# Mutating a nanobody against a Sporolactobacillaceae kinase

A tyrosine, with its broad ring and hydrogen-bonding tip, sits among greasy and charged side chains on a helical surface of the target, a kinase from Sporolactobacillaceae (possibly one domain of it). All structures and binding effects here are computed, not measured.

Target: MKAELKPDALVKVRSKTGEYIARLVEFRNEQSAVVETLAVLKHPTQGDLHQPNETDVPLFHERRAHAFHEKVLVNISAMSLFEGEVPDYELSLKNALIEKMKPLEERDDLWAKKSYEHLNTLYKEYFK

Starting nanobody: DVQLVESGGGLVQPGGSLRLSCAASESLSSFKLMAWYRQGPGEQRELVAVITDAGLIVYADSVKGRFTISRDNAKNMVYLLMSNLRPEDTAVYYCNRGSKGPWGQGTQVTVSS

This is the structural model for those sequences.
Amino acid sequence: MKAELKPDALVKVRSKTGEYIARLVEFRNEQSAVVETLAVLKHPTQGDLHQPNETDVPLFHERRAHAFHEKVLVNISAMSLFEGEVPDYELSLKNALIEKMKPLEERDDLWAKKSYEHLNTLYKEYFK
Amino acid sequence: DVQLVESGGGLVQPGGSLRLSCAASESLSSFKLMAWYRQGPGEQRELVAVITDAGLIVYADSVKGRFTISRDNAKNMVYLLMSNLRPEDTAVYYCNRGSKGPWGQGTQVTVSS
């Protein structure tokens, strides 16, 4: 069973350090497309993307997952066709948060503690 | 070092219920995440349920709707209430604060007719 990368196709897309299932909405040009977020597979990593695992950087970034139905411009090179069932968005977000939090709880360095605190704050913001 | 001691396992018929307990040697309020894992015969250890200090709860798909995780920080206890048990739930159950060791002895749950 083979699908083509075209509008309305389901795709797995990497965006920054996050990973999502999305619907391809439209191609913007030869290199980029607009996708509509349907589920979270991997929650974004907290902190500076250029200096990962460092707490003494100028800014320790809090990074939110894309919201349900959020439209995002992504590189076509960062997407692939997705085959399978699309999970419930809310459940996928909770699972993705847990998967990021588990290894952080096992560490006792300052970076891991700050990252966990940001994820915990995001949890409370997502599920007010 | 924190010691986690699992108990409450046993032999039960399909459709039965058990409540597993995890006793911690120090206050659970110092643990941001607690989890139950299980390992069946010849299988790898798999995550069953997770509960965080903020109340985020996640279950494995295979147990959702049948198992309930809870924590009681005042008693330093984490529980797993298992209902509608099936033969495939047969495993040694472990509690842990993460995905790494050290692991306790676990508590055996056997579901057999």

That tyrosine is the target's Y116. Numbering is sequential along each chain, with no antibody scheme. Every mutation is in the binder and is judged against the parent sequence, the best design so far.

## Step 1: D53→Y/S99→R

In CDR2, D53 grazes target Y116 and N120. In CDR3, S99 hydrogen-bonds to target E106. How does predicted affinity change?

Result: It falls sharply, and no reliable binding mode emerges. Either larger side chain may crowd the interface.

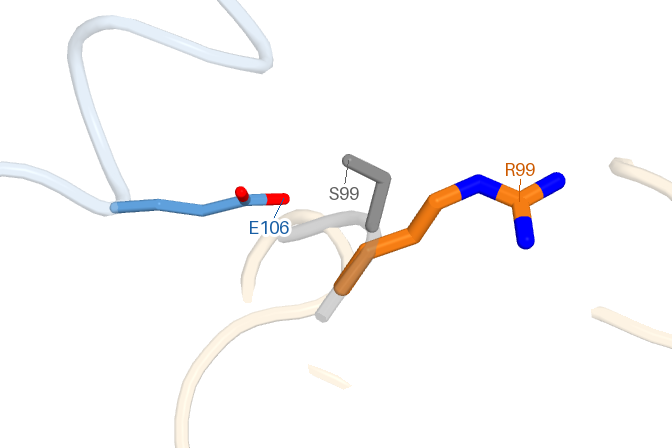
S99→R overlaid on the parent's pose near target E106, with the old side chain gray, the new one orange and target residues blue. The close-ups each come from a single predicted structure, whose polar contacts are dashed; a bond that most other predictions lack is treated as absent in the text.

## Step 2: L28→I

L28, in CDR1, has no lasting contact with the target. Could you say whether isoleucine improves predicted affinity?

Result: No, predicted affinity drops steeply, and the binder's placement becomes uncertain. The contacts do not explain why.

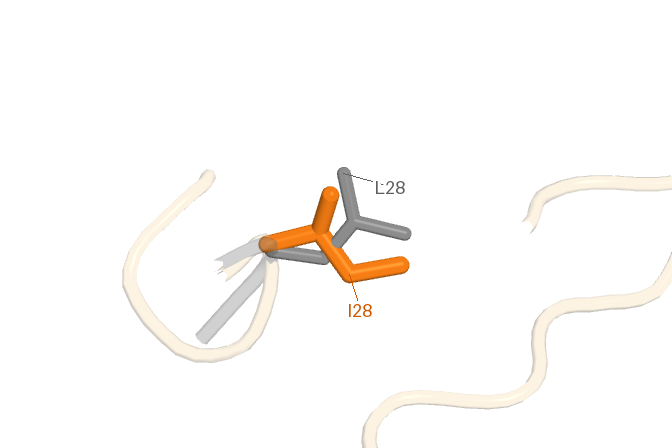
L28→I overlaid on the parent's pose, with no target residue close enough to draw.

## Step 3: A54→E

A54, in CDR2, rests against target Y123. Which way does glutamate shift affinity?

Result: Far downward, by prediction. Without a dependable model of the complex, the cause stays unclear.

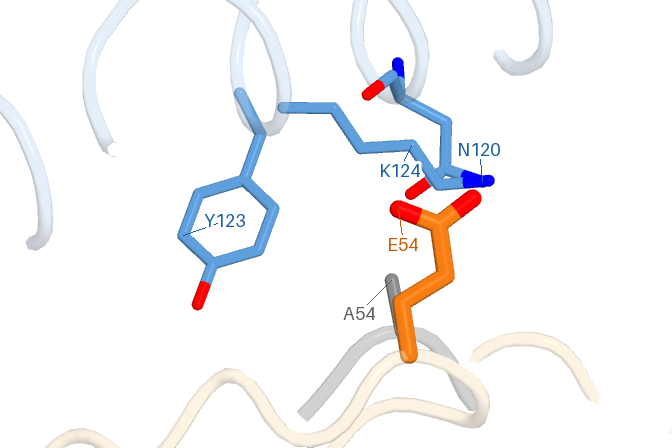
A54→E overlaid on the parent's pose beside target N120, Y123 and K124.

## Step 4: L56→A/G98→N

CDR2's L56 nestles among target K94, L97, I98 and Y123, while CDR3's G98 brushes target E106. Where does this variant land relative to the parent sequence?

Result: Far below it in predicted binding, with no settled placement. Alanine probably leaves the hydrophobic patch underfilled, though asparagine may share the blame.

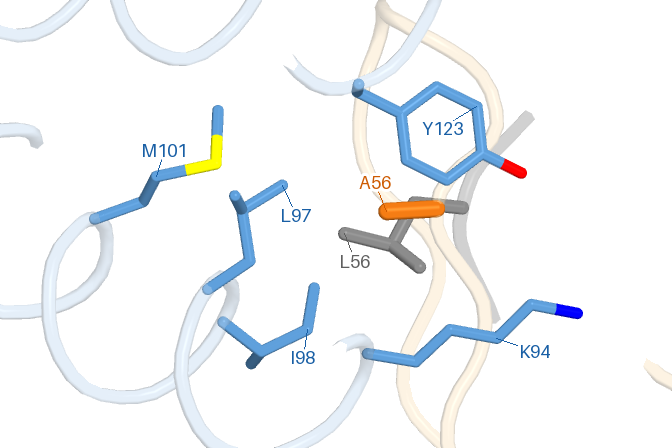
L56→A among target K94, L97, I98, M101 and Y123.

## Step 5: D53→W/L56→Y

D53 lies at the edge of target Y116 and N120, and L56 fills the hydrophobic patch. Do two aromatic rings enhance predicted binding?

Result: No, they greatly reduce it, leaving no trustworthy pose. One or both may be too bulky.

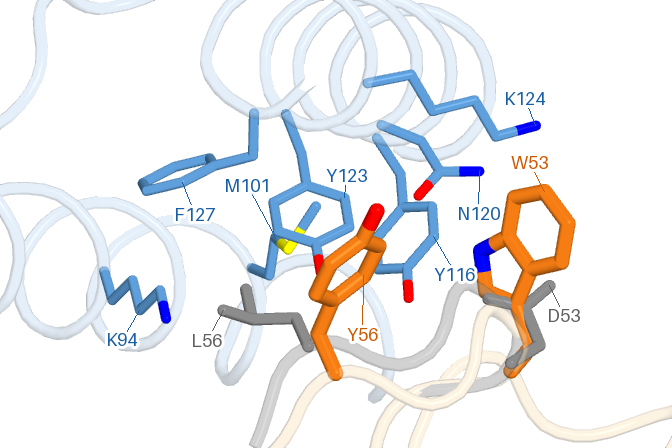
D53→W/L56→Y overlaid on the parent's pose near target K94, M101, Y116, N120, Y123, K124 and F127.

## Step 6: L33→P/L56→P

CDR1's L33 leans on target M101, K102 and E105, and L56 on the patch around target I98. What happens to predicted affinity?

Result: It falls heavily, and the binder cannot be placed reliably. Proline shortens the hydrophobic reach and constrains the backbone, which could harm either position.

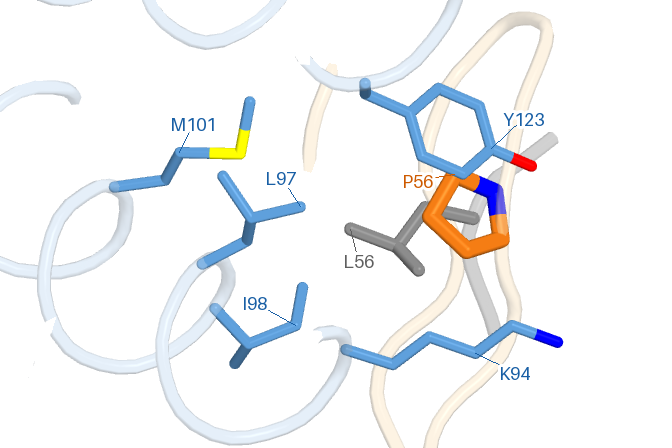
L56→P overlaid on the parent's pose among target K94, L97, I98, M101 and Y123.

## Step 7: K32→R

K32, in CDR1, lies against target Y116 and has backbone hydrogen bonds with it and with target E105. Would you expect arginine to improve affinity?

Result: Yes, predicted affinity improves, and R32 joins the parent sequence. It keeps the Y116 contacts and forms a salt bridge with E105, while binder D53 gains a hydrogen bond to target N120. Arginine's longer, flat-tipped side chain probably suits a carboxylate beside an aromatic ring.

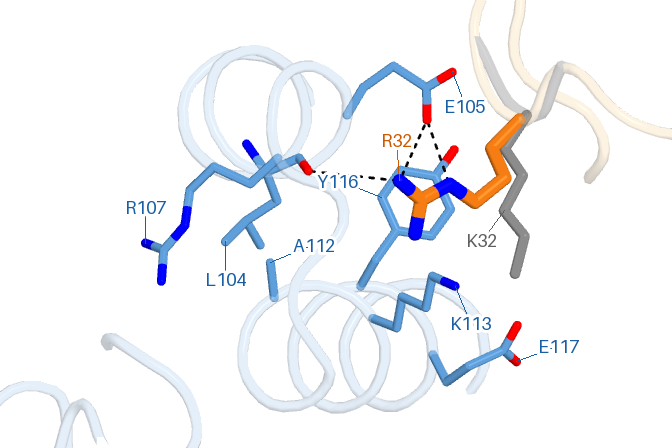
K32→R near target L104, E105, R107, K113 and Y116.

## Step 8: L33→V/L56→P

L33 touches target M101, K102 and E105, and L56 sits in the hydrophobic patch. In which direction does affinity move?

Result: Steeply downward in the prediction, with no convincing pose. Proline at 56 is shared with step 6 and is a suspect, but the shorter valine is never tested alone.

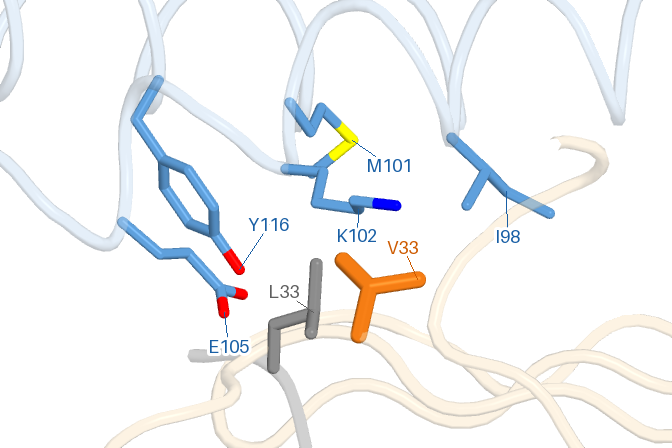
L33→V near target I98, M101, K102, E105 and Y116.

## Step 9: T52→S/S99→W

CDR2's T52 skims target I98, M101 and Y116, and S99 hydrogen-bonds to target E106. Where does this pair stand against the parent sequence?

Result: Far below it in predicted binding. The binder shifts: S52 grazes target Y116 and N120, and W99 lies against target K102 without the E106 bonds. The large ring may displace the loop, though serine could contribute.

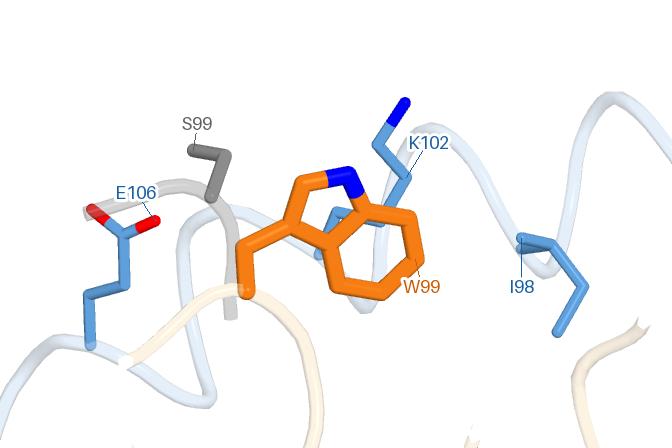
S99→W near target I98, K102 and E106.

## Step 10: A54→E/G98→I

A54 rests on target Y123, and G98 only brushes target E106. Does this pair enhance predicted binding?

Result: Yes, it does, and both mutations are carried forward. E54 lies along target N120, Y123 and K124, forming a salt bridge with K124. Binder I98 settles against target K102 and E105, probably covering their hydrocarbon stems.

Nearby, binder L33 reaches target Y116, D53 hydrogen-bonds to that tyrosine, and L56 reaches target M101. R32 and S99 lose their backbone bonds to target Y116 and E106, respectively. Since A54→E fared badly in step 3, any benefit from it seems to depend on binder R32, I98 or both.

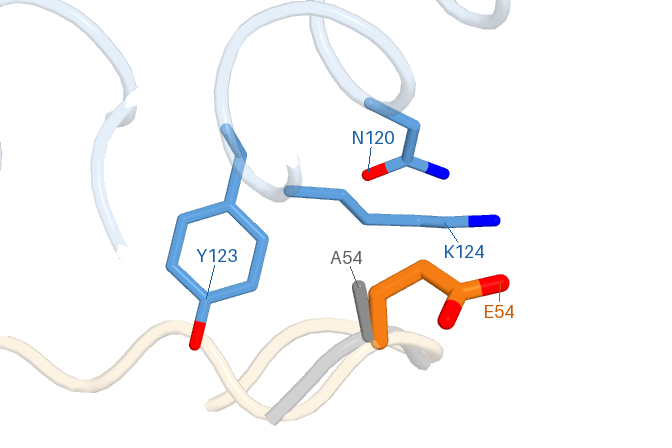
A54→E beside target N120, Y123 and K124.

## Step 11: S30→N/D53→G

CDR1's S30 has no lasting target contact, while D53 now hydrogen-bonds to target Y116 and N120. How does predicted affinity respond?

Result: It falls. N30 stays clear of the target, G53 merely grazes Y116, and binder L56 loses a backbone bond to target Y123. R32 gains hydrogen bonds with target R107 and Y116, apparently too little to compensate. Losing the aspartate's bonds is the likelier cause, though it is not isolated.

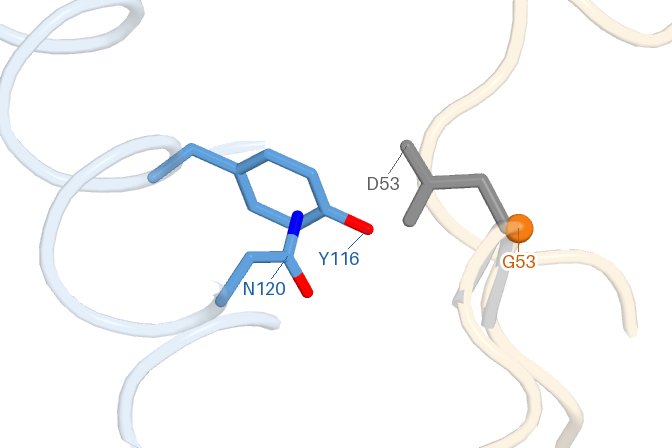
D53→G near target Y116 and N120.

## Step 12: F31→S/I98→N

CDR1's F31 brushes target E105, and binder I98 rests on target K102 and E105. Can you tell whether these polar replacements improve predicted affinity?

Result: No, predicted affinity plunges, and no reliable pose remains. Asparagine at 98 also appears in step 4 and may cover the target poorly, while serine at 31 might loosen CDR1.

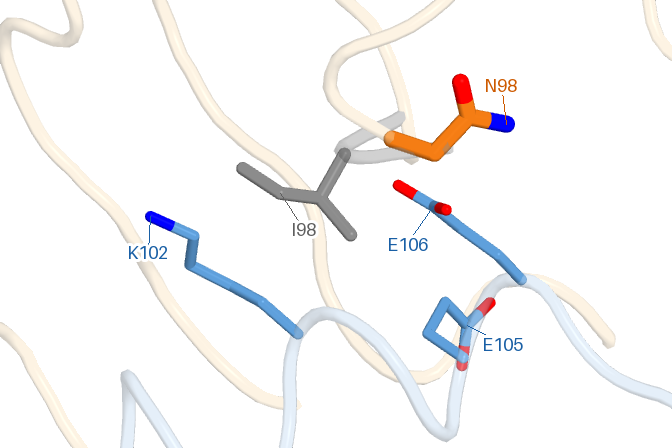
Binder I98→N near target K102, E105 and E106.

## Step 13: F31→I

F31 makes only glancing contact with target E105. Which way does isoleucine push affinity?

Result: Neither way; predicted affinity is about unchanged, and the parent sequence stays. I31 has no lasting target contact, and binder E54 loses its salt bridge to target K124. Neither the ring nor that bridge seems essential here.

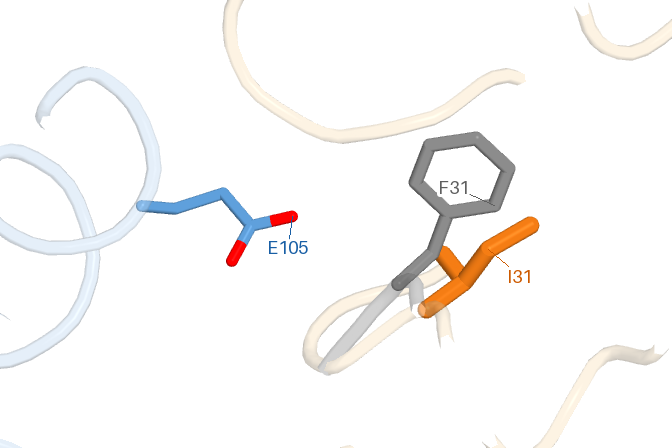
F31→I near target E105.

## Step 14: L28→I/F31→I

L28 sits away from the target, and F31 grazes target E105. Where does this variant land relative to the parent sequence?

Result: Above it in predicted binding, so both mutations are kept. I28 stays off the target, I31 brushes E105, and binder L33 loses contact with E105. These contacts do not explain the gain. Comparison with step 13 points to I28, perhaps through loop shape, but step 2 shows that its effect depends on the surrounding sequence.

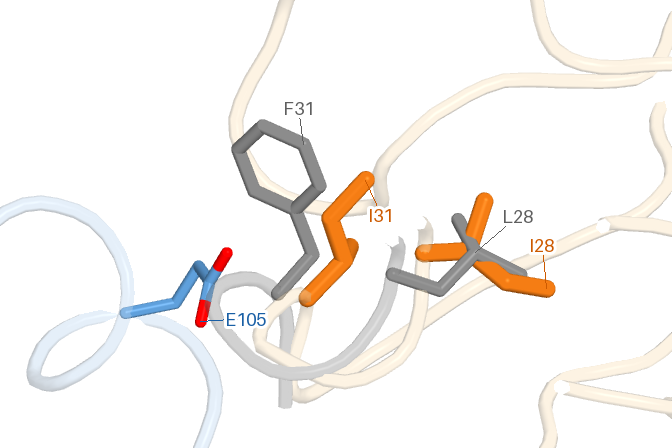
L28→I/F31→I near target E105.

## Step 15: E54→A/S99→K

E54 lies along target N120 and Y123 and pairs with target K124. S99 touches target E105 and E106. Do these mutations enhance predicted binding?

Result: No, they reduce it greatly. K99 forms a salt bridge with E106, but A54 keeps only Y123, and binder L56 loses its backbone bond to that tyrosine. The new charge pair probably cannot repay the CDR2 losses, and lysine may itself fit poorly.

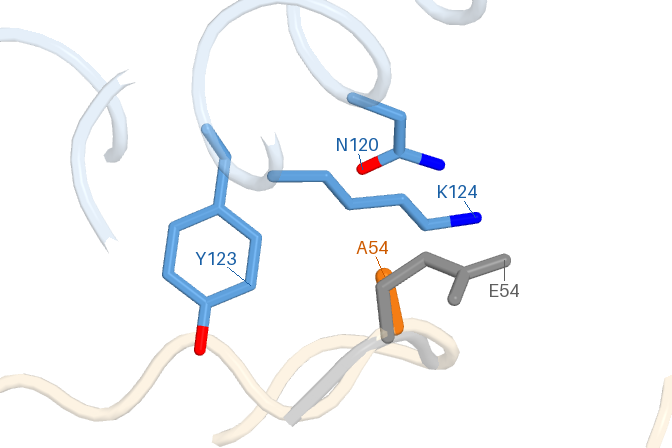
E54→A beside target N120, Y123 and K124.

## The final design

The best design comes from step 14 and carries L28→I/F31→I/K32→R/A54→E/G98→I. It is predicted to bind far better than the start, with a confidently modelled interface.

Final nanobody: DVQLVESGGGLVQPGGSLRLSCAASESISSIRLMAWYRQGPGEQRELVAVITDEGLIVYADSVKGRFTISRDNAKNMVYLLMSNLRPEDTAVYYCNRISKGPWGQGTQVTVSS

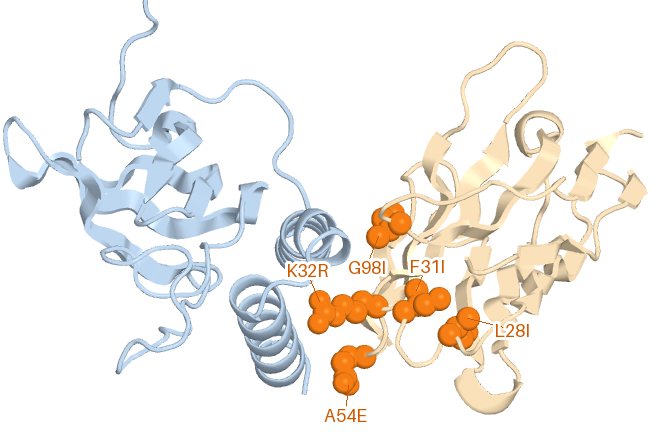
The final complex, with the target pale blue, the binder pale orange and side chains that differ from the start as orange spheres.

## What this target wants

The predictions favor a hydrophobic center with polar partners around it. Binder L56, flanked by V50 and V58, covers the patch around target I98, while L33 meets target M101, K102 and Y116. Target Y116 also takes binder R32 against its ring and a hydrogen bond from D53, which bonds to target N120 too.

Binder R97 pairs with target E105, while R32's bridge from step 7 does not persist. Glutamate at 54, reaching target K124, is favored in the company of R32 and an isoleucine at 98 that covers target K102 and E105. Isoleucines at 28 and 31 appear to help indirectly.

The predictions disfavor variants that replace L33, D53 or L56, put asparagine at 98, or swap the small S99 for a large side chain. All those changes come in pairs, so the blame on any one remains an inference.